The target is a NUDIX domain-containing protein from Rhizobium leguminosarum: MITVHKSSQPIVGAGVVVLDQRKRLLLVREAKPMAQGLWNIPSGRVEEGETAREAAIRELREEAGIASDLDGYLRAYRGKIGEGLTVVRHVWYLWLKVDVLPAPVNRIEIDECAFVDLRTVLHMAETGSLRFPHIKLAYLKVMEKLGGFHQS

The starting design was a 75-residue minibinder: SVRDEIREKARNFIASVRRSFRAAGVDVDPFMDAVDAEIERQVDAVRDDESFDDAVSRVQDRAFELLQDLIEASQ

Computed backbone of the complex, before any changes:
């Protein structure tokens, strides 16, 4: 009983890659001590009574103040928390067709939101400013899906 | 045996992944035979100098990434 409860169930998370009209990535800055100052996509744990897609929509509203449906499913990413704990993070994408000004609903867990261009996201990944390595990978995958890069 | 324990942990992980994909609206059932076969291959490849935790993690990671590859190829 206790062993099945602890060992067989990965933590399930949900998040969303949001691009603005310039294909800049929406990032939110973590304010809680464990991750303070690190940037993430809008995301969080799937709660009882909701689907992972519903969790992604809820987290987008809570962390960035954006009320929207999502364009599609991207993929899942596997990660680890401590020894023996696995996380599966399901990621959707959304390409905004109008400009929005993001802001967290409250500033306890997230203290800043911004749309960040590709060059800066790549720099943030290299300098350790992104909370997880999958953030860059998910961004690049959405960029590829939406017609790729047209840079010299 | 050690291999049996690694196999069990990998299969339990994949069962949980399957449920989470179902909850996310993604049907992964067509890929489960291939994923199960990859788990067996990786369990058979466990080395004597590989720790239990490292072996479990490697088998889980290979199974998960194969699943993602198959999903993407099907789209």
């Amino acid at each position: 009983m206790i062993t099945v409860h602890k060992s067989s169930q990965p933590i399930v998370g949900a998040g969303v890659v949001v691009l603005d009209q310039r294909k800049r990535l929406l990032l939110v800055r973590e304010a809680k001590p464990m991750a303070q100052g690190l940037w993430n996509i809008p995301s969080g744990r799937v709660e009882e009574g909701e689907t992972a897609r519903e969790a992604a929509i809820r987290e987008l509203r809570e962390e960035a103040g954006i009320a929207s449906d999502l364009d599609g499913y991207l993929r899942a990413y596997r990660g680890k928390i401590g020894e023996g704990l696995t996380v599966v993070r399901h990621v959707w994408y959304l390409w905004l067709k109008v400009d929005v000004l993001p802001a967290p609903v409250n500033r306890i867990e997230i203290d800043e939101c911004a749309f960040v261009d590709l060059r800066t996201v790549l720099h943030m990944a290299e300098t350790g400013s992104l909370r997880f390595p999958h953030i860059k990978l998910a961004y690049l995958k959405v960029m590829e899906k939406l017609g790729g890069f047209h840079q010299s | 045996s050690v291999r049996d324990e690694i196999r069990e942990k990998a299969r339990n992980f994949i069962a949980s992944v399957r449920r989470s994909f179902r909850a996310a609206g993604v049907d992964v059932d067509p890929f489960m035979d291939a994923v199960d076969a990859e788990i067996e291959r990786q369990v058979d490849a466990v080395r004597d100098d590989e720790s239990f935790d490292d072996a479990v993690s490697r088998v889980q990671d290979r199974a998960f990434e194969l699943l993602q590859d198959l999903i993407e190829a099907s789209q």

The site lay mainly on the target's strands, where Y73, A76, V88, H90 and W92 offered packing surfaces beside the basic R75, R78 and K80. Target P10, in a loop, and K141, in a helix, flanked them. The binder met this surface with its first helix (including F13, F21 and A24) and its third (including D61, F64 and Q68). All structures and binding effects described here were computed, not measured.

## Mutant 1: A24V

With A24V, the design was predicted to bind far better. Alanine, in the binder's first helix, had packed against target H90 and W92; valine kept both and also reached Y73. Its branched, nonpolar side chain probably filled the space among these rings more fully. This mutant became the current lead.

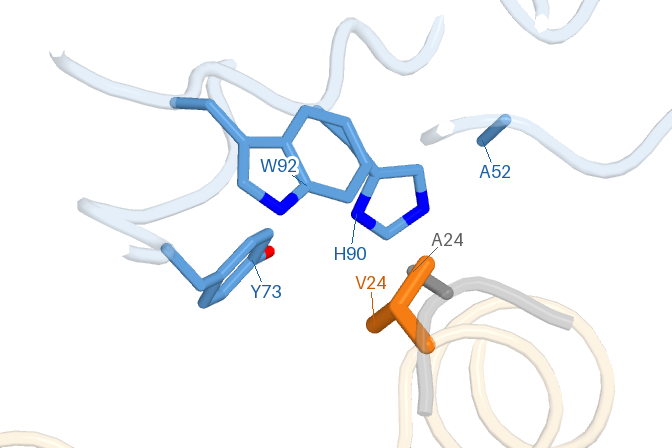
A24V near target Y73, H90 and W92, with the old side chain gray, the new one orange and target residues blue. These views use one predicted model apiece and draw its polar contacts as dashes; only those that persist from model to model count as bonds in the text.

## Mutant 2: S57K, F64W, Q68S

Together, S57K, F64W and Q68S lowered predicted affinity sharply. In the lead's third helix, S57 lay near target R78 and K80, F64 covered A76, Y77, R78 and V88, and Q68 rested on R75. The mutant could not be placed reliably, so its contacts were unknown. Lysine beside two basic residues may have been repelled, but no change was tested alone.

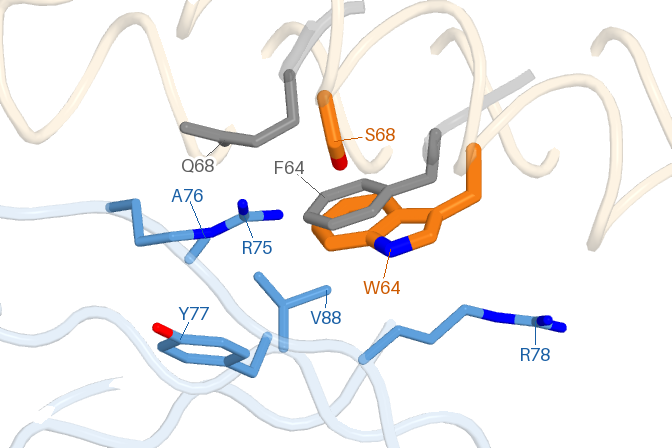
F64W and Q68S with target R75, A76, Y77, R78 and V88.

## Mutant 3: V17M, Q68E

V17M with Q68E made a poorer predicted binder. Methionine reached target P10 and V88, where valine had only grazed V88. Glutamate added a salt bridge to target R75 and a hydrogen bond to the A76 backbone. However, binder S16 lost target P10 and binder F21 lost target Y73, so local gains may have disturbed the first helix's fit.

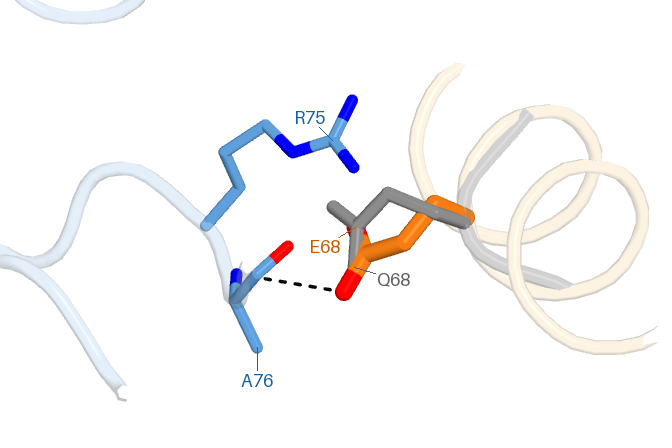
Q68E beside target R75 and A76.

## Mutant 4: K9P, E72D

Predicted affinity was about the same after K9P and E72D. Binder K9 had hydrogen-bonded to target S7; proline instead packed on H5 and made a backbone hydrogen bond to S8. The shorter acid at binder 72 lost the salt bridge to target R75 but kept the one to K141. The lead stood.

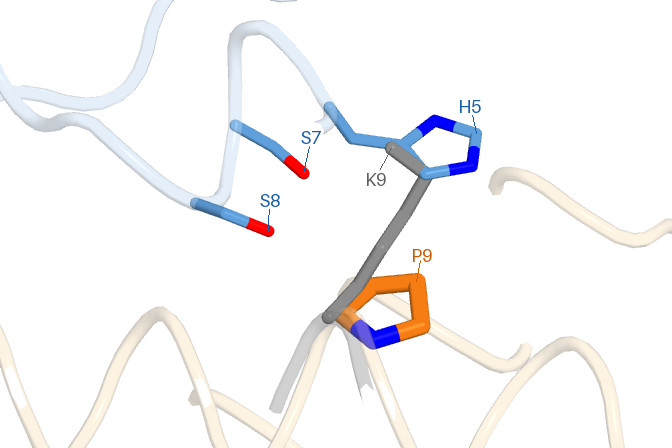
K9P near target H5, S7 and S8.

## Mutant 5: K9R

K9R also left predicted binding essentially unchanged. Arginine traded the hydrogen bond with target S7 for one with the K6 backbone. Since lysine, proline and arginine all served, this first-helix position seemed undemanding.

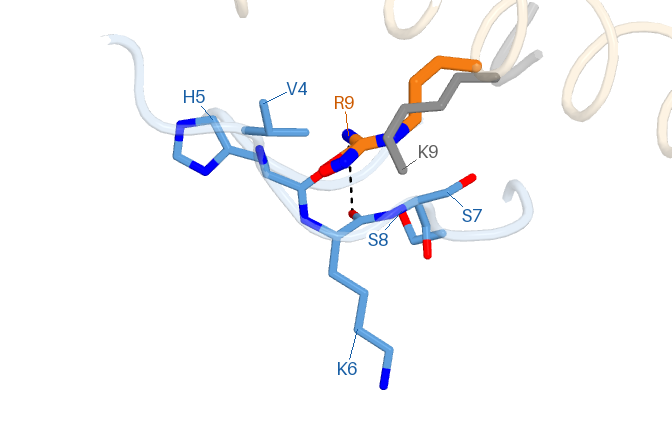
K9R alongside target residues V4 to S8.

## Mutant 6: F21S, Q60V, E72Q

The mutant carrying F21S, Q60V and E72Q was predicted to bind much worse. Phenylalanine had packed on target Y73, A76 and H90, whereas serine hardly reached H90. Valine still touched target R78 but could not hydrogen-bond to it as Q60 had, and neutral Q72 gave up the salt bridges to target R75 and K141. Any of these losses could have contributed.

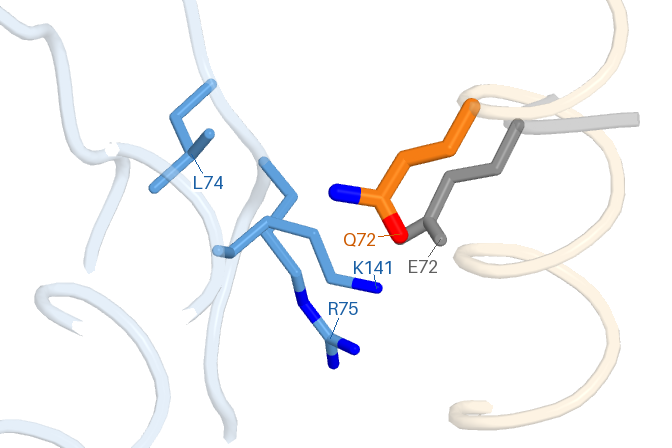
E72Q with target L74, R75 and K141.

## Mutant 7: S16A, F21L, S57D

Combining S16A, F21L and S57D increased predicted affinity. Alanine kept serine's contact with target P10, while leucine retained only H90 of phenylalanine's partners. Aspartate formed salt bridges with target R78 and K80, which serine had merely brushed. That charge pairing was a plausible source of the gain, though it was not isolated. All three changes entered the current lead.

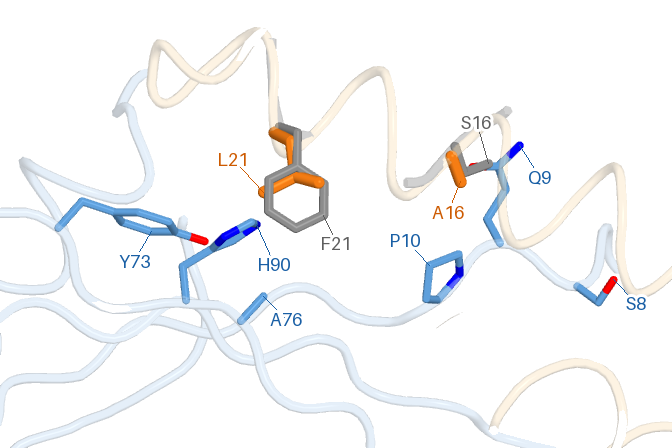
F21L and S16A near target P10, Y73, A76 and H90.

## Mutant 8: E72Y

E72Y was predicted to bind worse. Glutamate, near the end of the third helix, had formed a salt bridge with target K141; tyrosine only lay against that lysine. Together with the earlier tolerance of aspartate, this suggested that negative charge mattered here more than size.

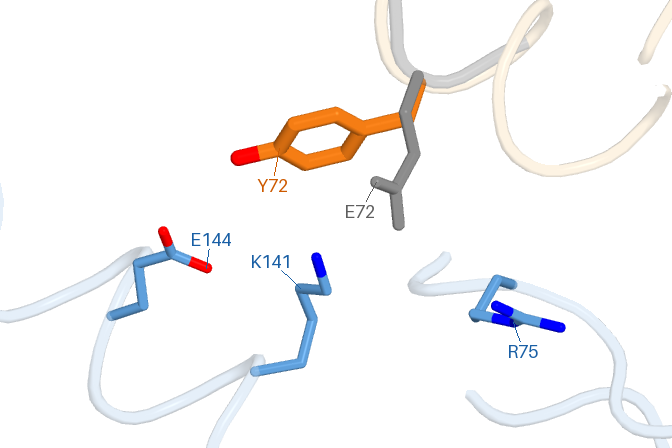
E72Y among target R75, K141 and E144.

## Mutant 9: F13W

F13W made no appreciable difference to predicted affinity. Phenylalanine had packed on target P10, R78, T86 and V88. Tryptophan kept P10 and R78 and hydrogen-bonded to T86, while binder E65 and Q68 lost their polar links to target R75 and A76. Gains and losses may have cancelled, and F13 stayed.

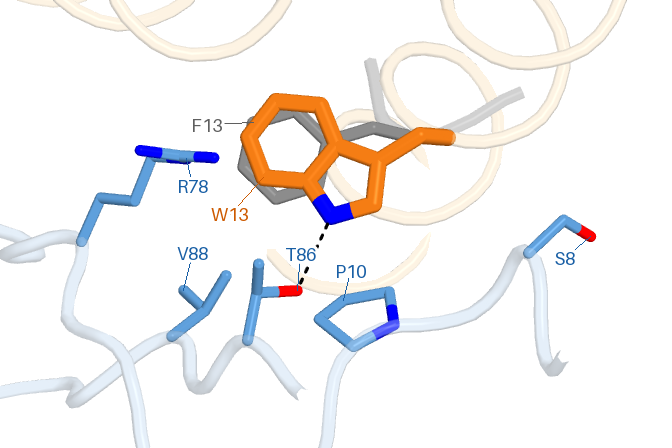
F13W with target P10, R78, T86 and V88.

## Mutant 10: F13H, V24R, D61S

Predicted affinity fell steeply with F13H, V24R and D61S. No dependable binding arrangement emerged. The changes made binder 13 more polar, put a long, charged side chain where valine had fitted against target Y73, H90 and W92, and removed the acid paired with target R78. Their separate costs were unknown.

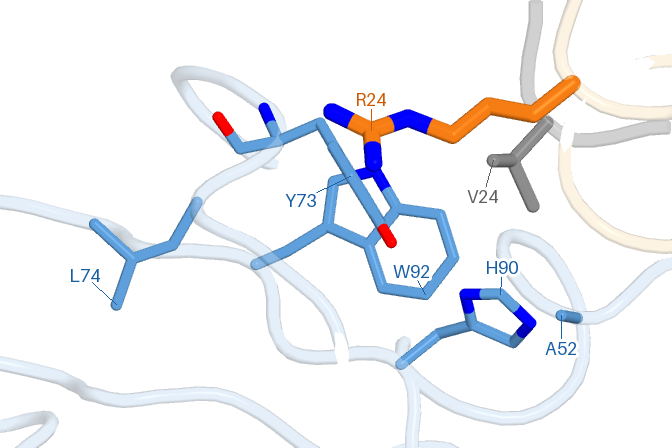
V24R, laid onto the earlier design's pose, near target Y73, H90 and W92.

## Mutant 11: D61F

D61F was predicted to bind about as well as the lead. The third-helix aspartate had formed a salt bridge with target R78, which phenylalanine scarcely touched. That bridge appeared dispensable, perhaps because binder D57 also paired with R78. The change was not kept.

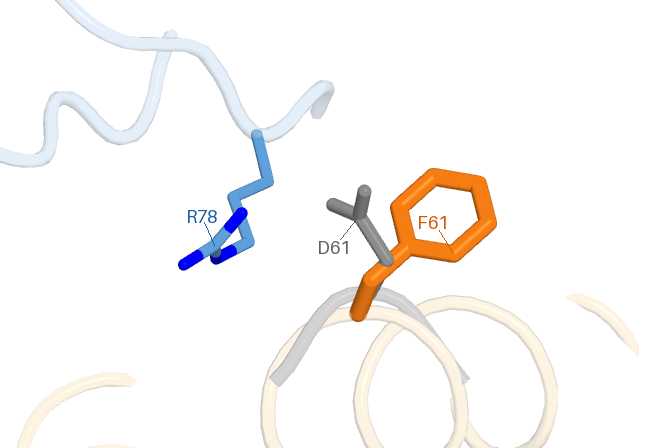
D61F beside target R78.

## Mutant 12: V17S, Q60W, F64W

V17S, Q60W and F64W together left predicted affinity roughly level. Binder 17 remained marginal. W60 replaced a hydrogen bond to target R78 with packing on R78, K80 and T86. W64 kept phenylalanine's partners and added a hydrogen bond to the target's A76 backbone. Meanwhile, binder F13 lost target P10, R78 and V88, possibly offsetting those gains. The lead stood, but tryptophan could evidently fit at 64.

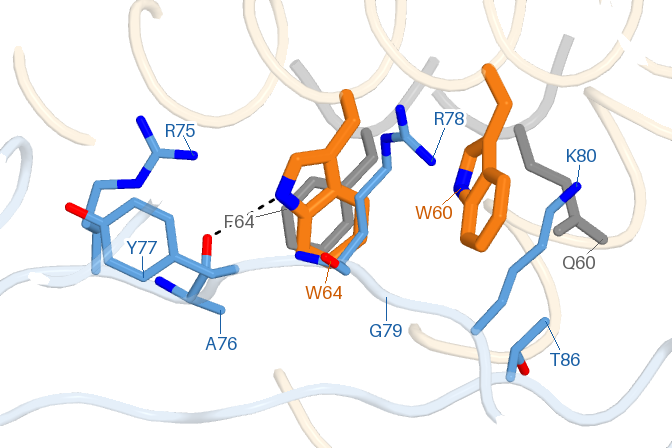
F64W and Q60W along target R75 to K80, with T86.

## Mutant 13: V26F, F64S

V26F plus F64S gave a far poorer predicted binder. Its position on the target was too uncertain to assign contacts. In the lead, the binder's loop residue V26 touched target Y73, and F64 spread across A76, Y77, R78 and V88. Serine probably could not replace that broad ring, although extra bulk at 26 may also have hurt.

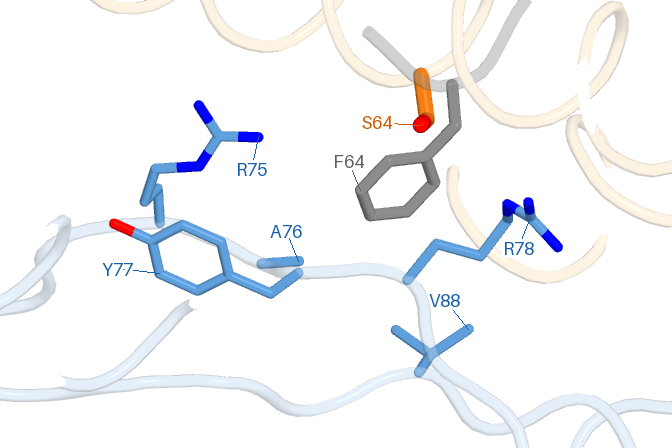
F64S with target A76, Y77, R78 and V88.

## Mutant 14: N12D, V17A

With N12D and V17A, predicted affinity was higher. Both sat in the first helix: aspartate only skimmed target S8, where asparagine had made no lasting contact, and alanine lost valine's faint touch on target V88. The contacts did not explain the gain. Both changes joined the current lead.

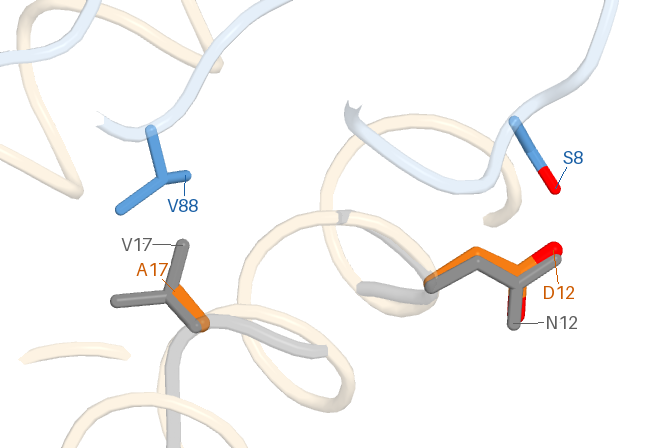
N12D and V17A near target S8 and V88.

## Mutant 15: F13V, E65Q

F13V and E65Q decreased predicted affinity greatly. Valine kept target P10 and T86 but no longer reached R78 or V88, and glutamine lost glutamate's salt bridge to target R75. Binder V24 also slipped off target H90. Reduced packing, lost charge or both could have been responsible.

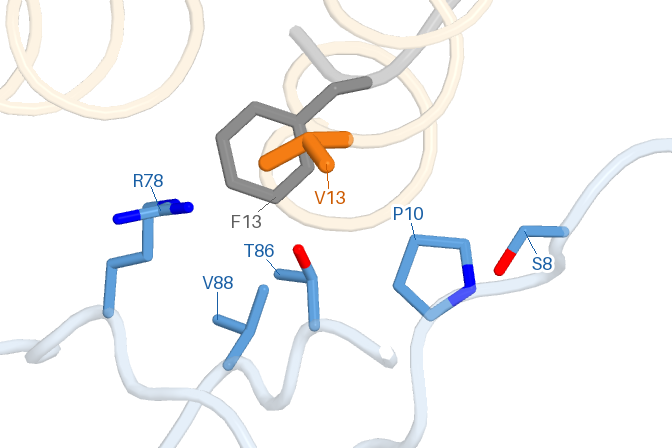
F13V with target P10, R78, T86 and V88.

## Mutant 16: A16S, V24A, D57S

A16S, V24A and D57S, all returns to starting residues, were together predicted to bind far worse. S16 kept target P10 and gained a hydrogen bond to Q9, but A24 lost target Y73, and S57 lost the salt bridges to target R78 and K80. This agreed with the earlier benefit of valine at 24, without separating the three changes.

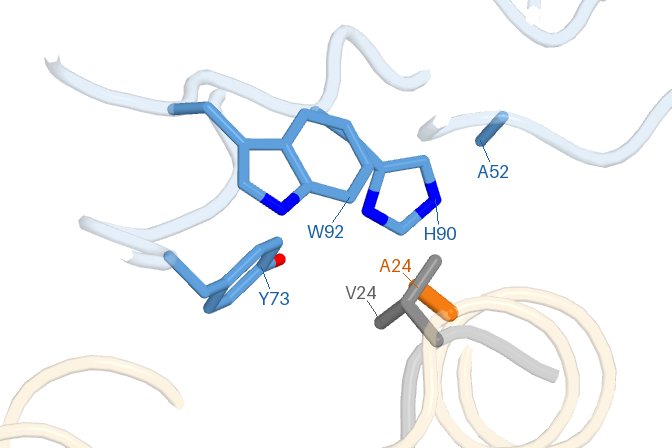
V24A against target A52, Y73, H90 and W92.

## Mutant 17: S20Q, V24D, E65R

Predicted affinity was much lower with S20Q, V24D and E65R. Q20 packed on target H90 in place of serine's hydrogen bond. D24 left target Y73 and H90, hydrogen-bonding instead to T51 and the A52 and R53 backbone. R65 put a like charge near target R75 and lost the salt bridge. The new polar contacts apparently did not make up for these losses.

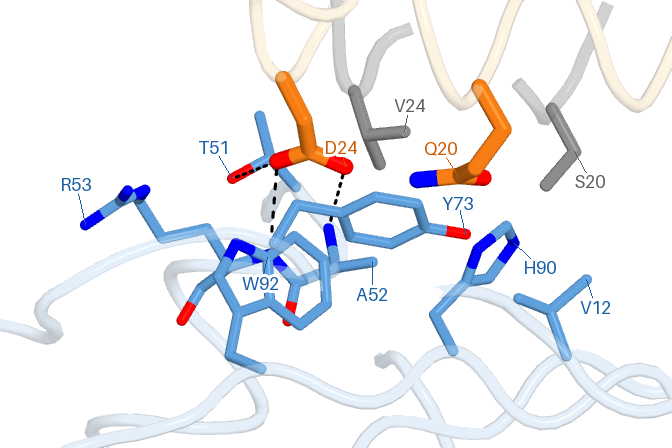
V24D and S20Q near target T51, A52, R53, Y73, H90 and W92.

## What the predictions favored

The best design was mutant 14, carrying N12D, S16A, V17A, F21L, A24V and S57D. It was predicted to bind far better than the start, with a confidently modelled interface.

Its sequence was: SVRDEIREKARDFIAAARRSLRAVGVDVDPFMDAVDAEIERQVDAVRDDESFDDAVDRVQDRAFELLQDLIEASQ

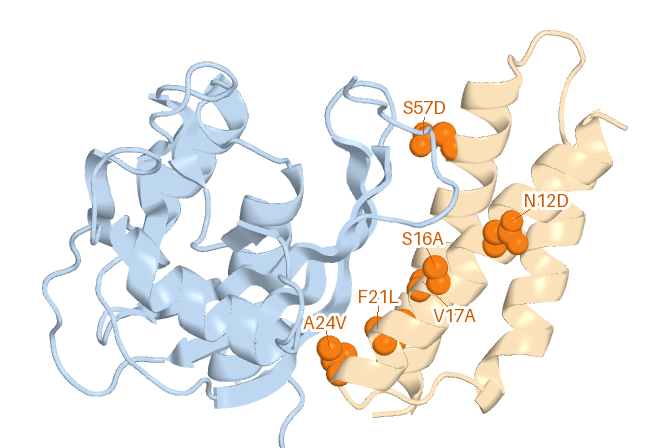
The final complex, with the target pale blue, the binder pale orange and side chains that differ from the start as orange spheres.

The predictions favored nonpolar packing bordered by acidic residues. The clearest preference was for valine at binder 24, against target Y73, H90 and W92. Large aromatic rings suited binder 13, over target P10, T86 and V88, and binder 64, over target A76 to R78 and V88; phenylalanine sufficed at both. Leucine served at binder 21 and small residues at 16 and 17, while binder S20, Q60 and Q68 supplied hydrogen bonds.

Acids were favored at binder 72, facing target K141, and, on evidence from combined changes, at 57, facing target R78 and K80, and at 65, facing target R75. Binder 9 and 61 were more permissive.

The predictions argued against tyrosine at binder 72. With the caution that these came in groups, they also argued against charge at 24, smaller side chains at 13 or 64, serine at 21, and basic residues facing the target's arginines and lysines.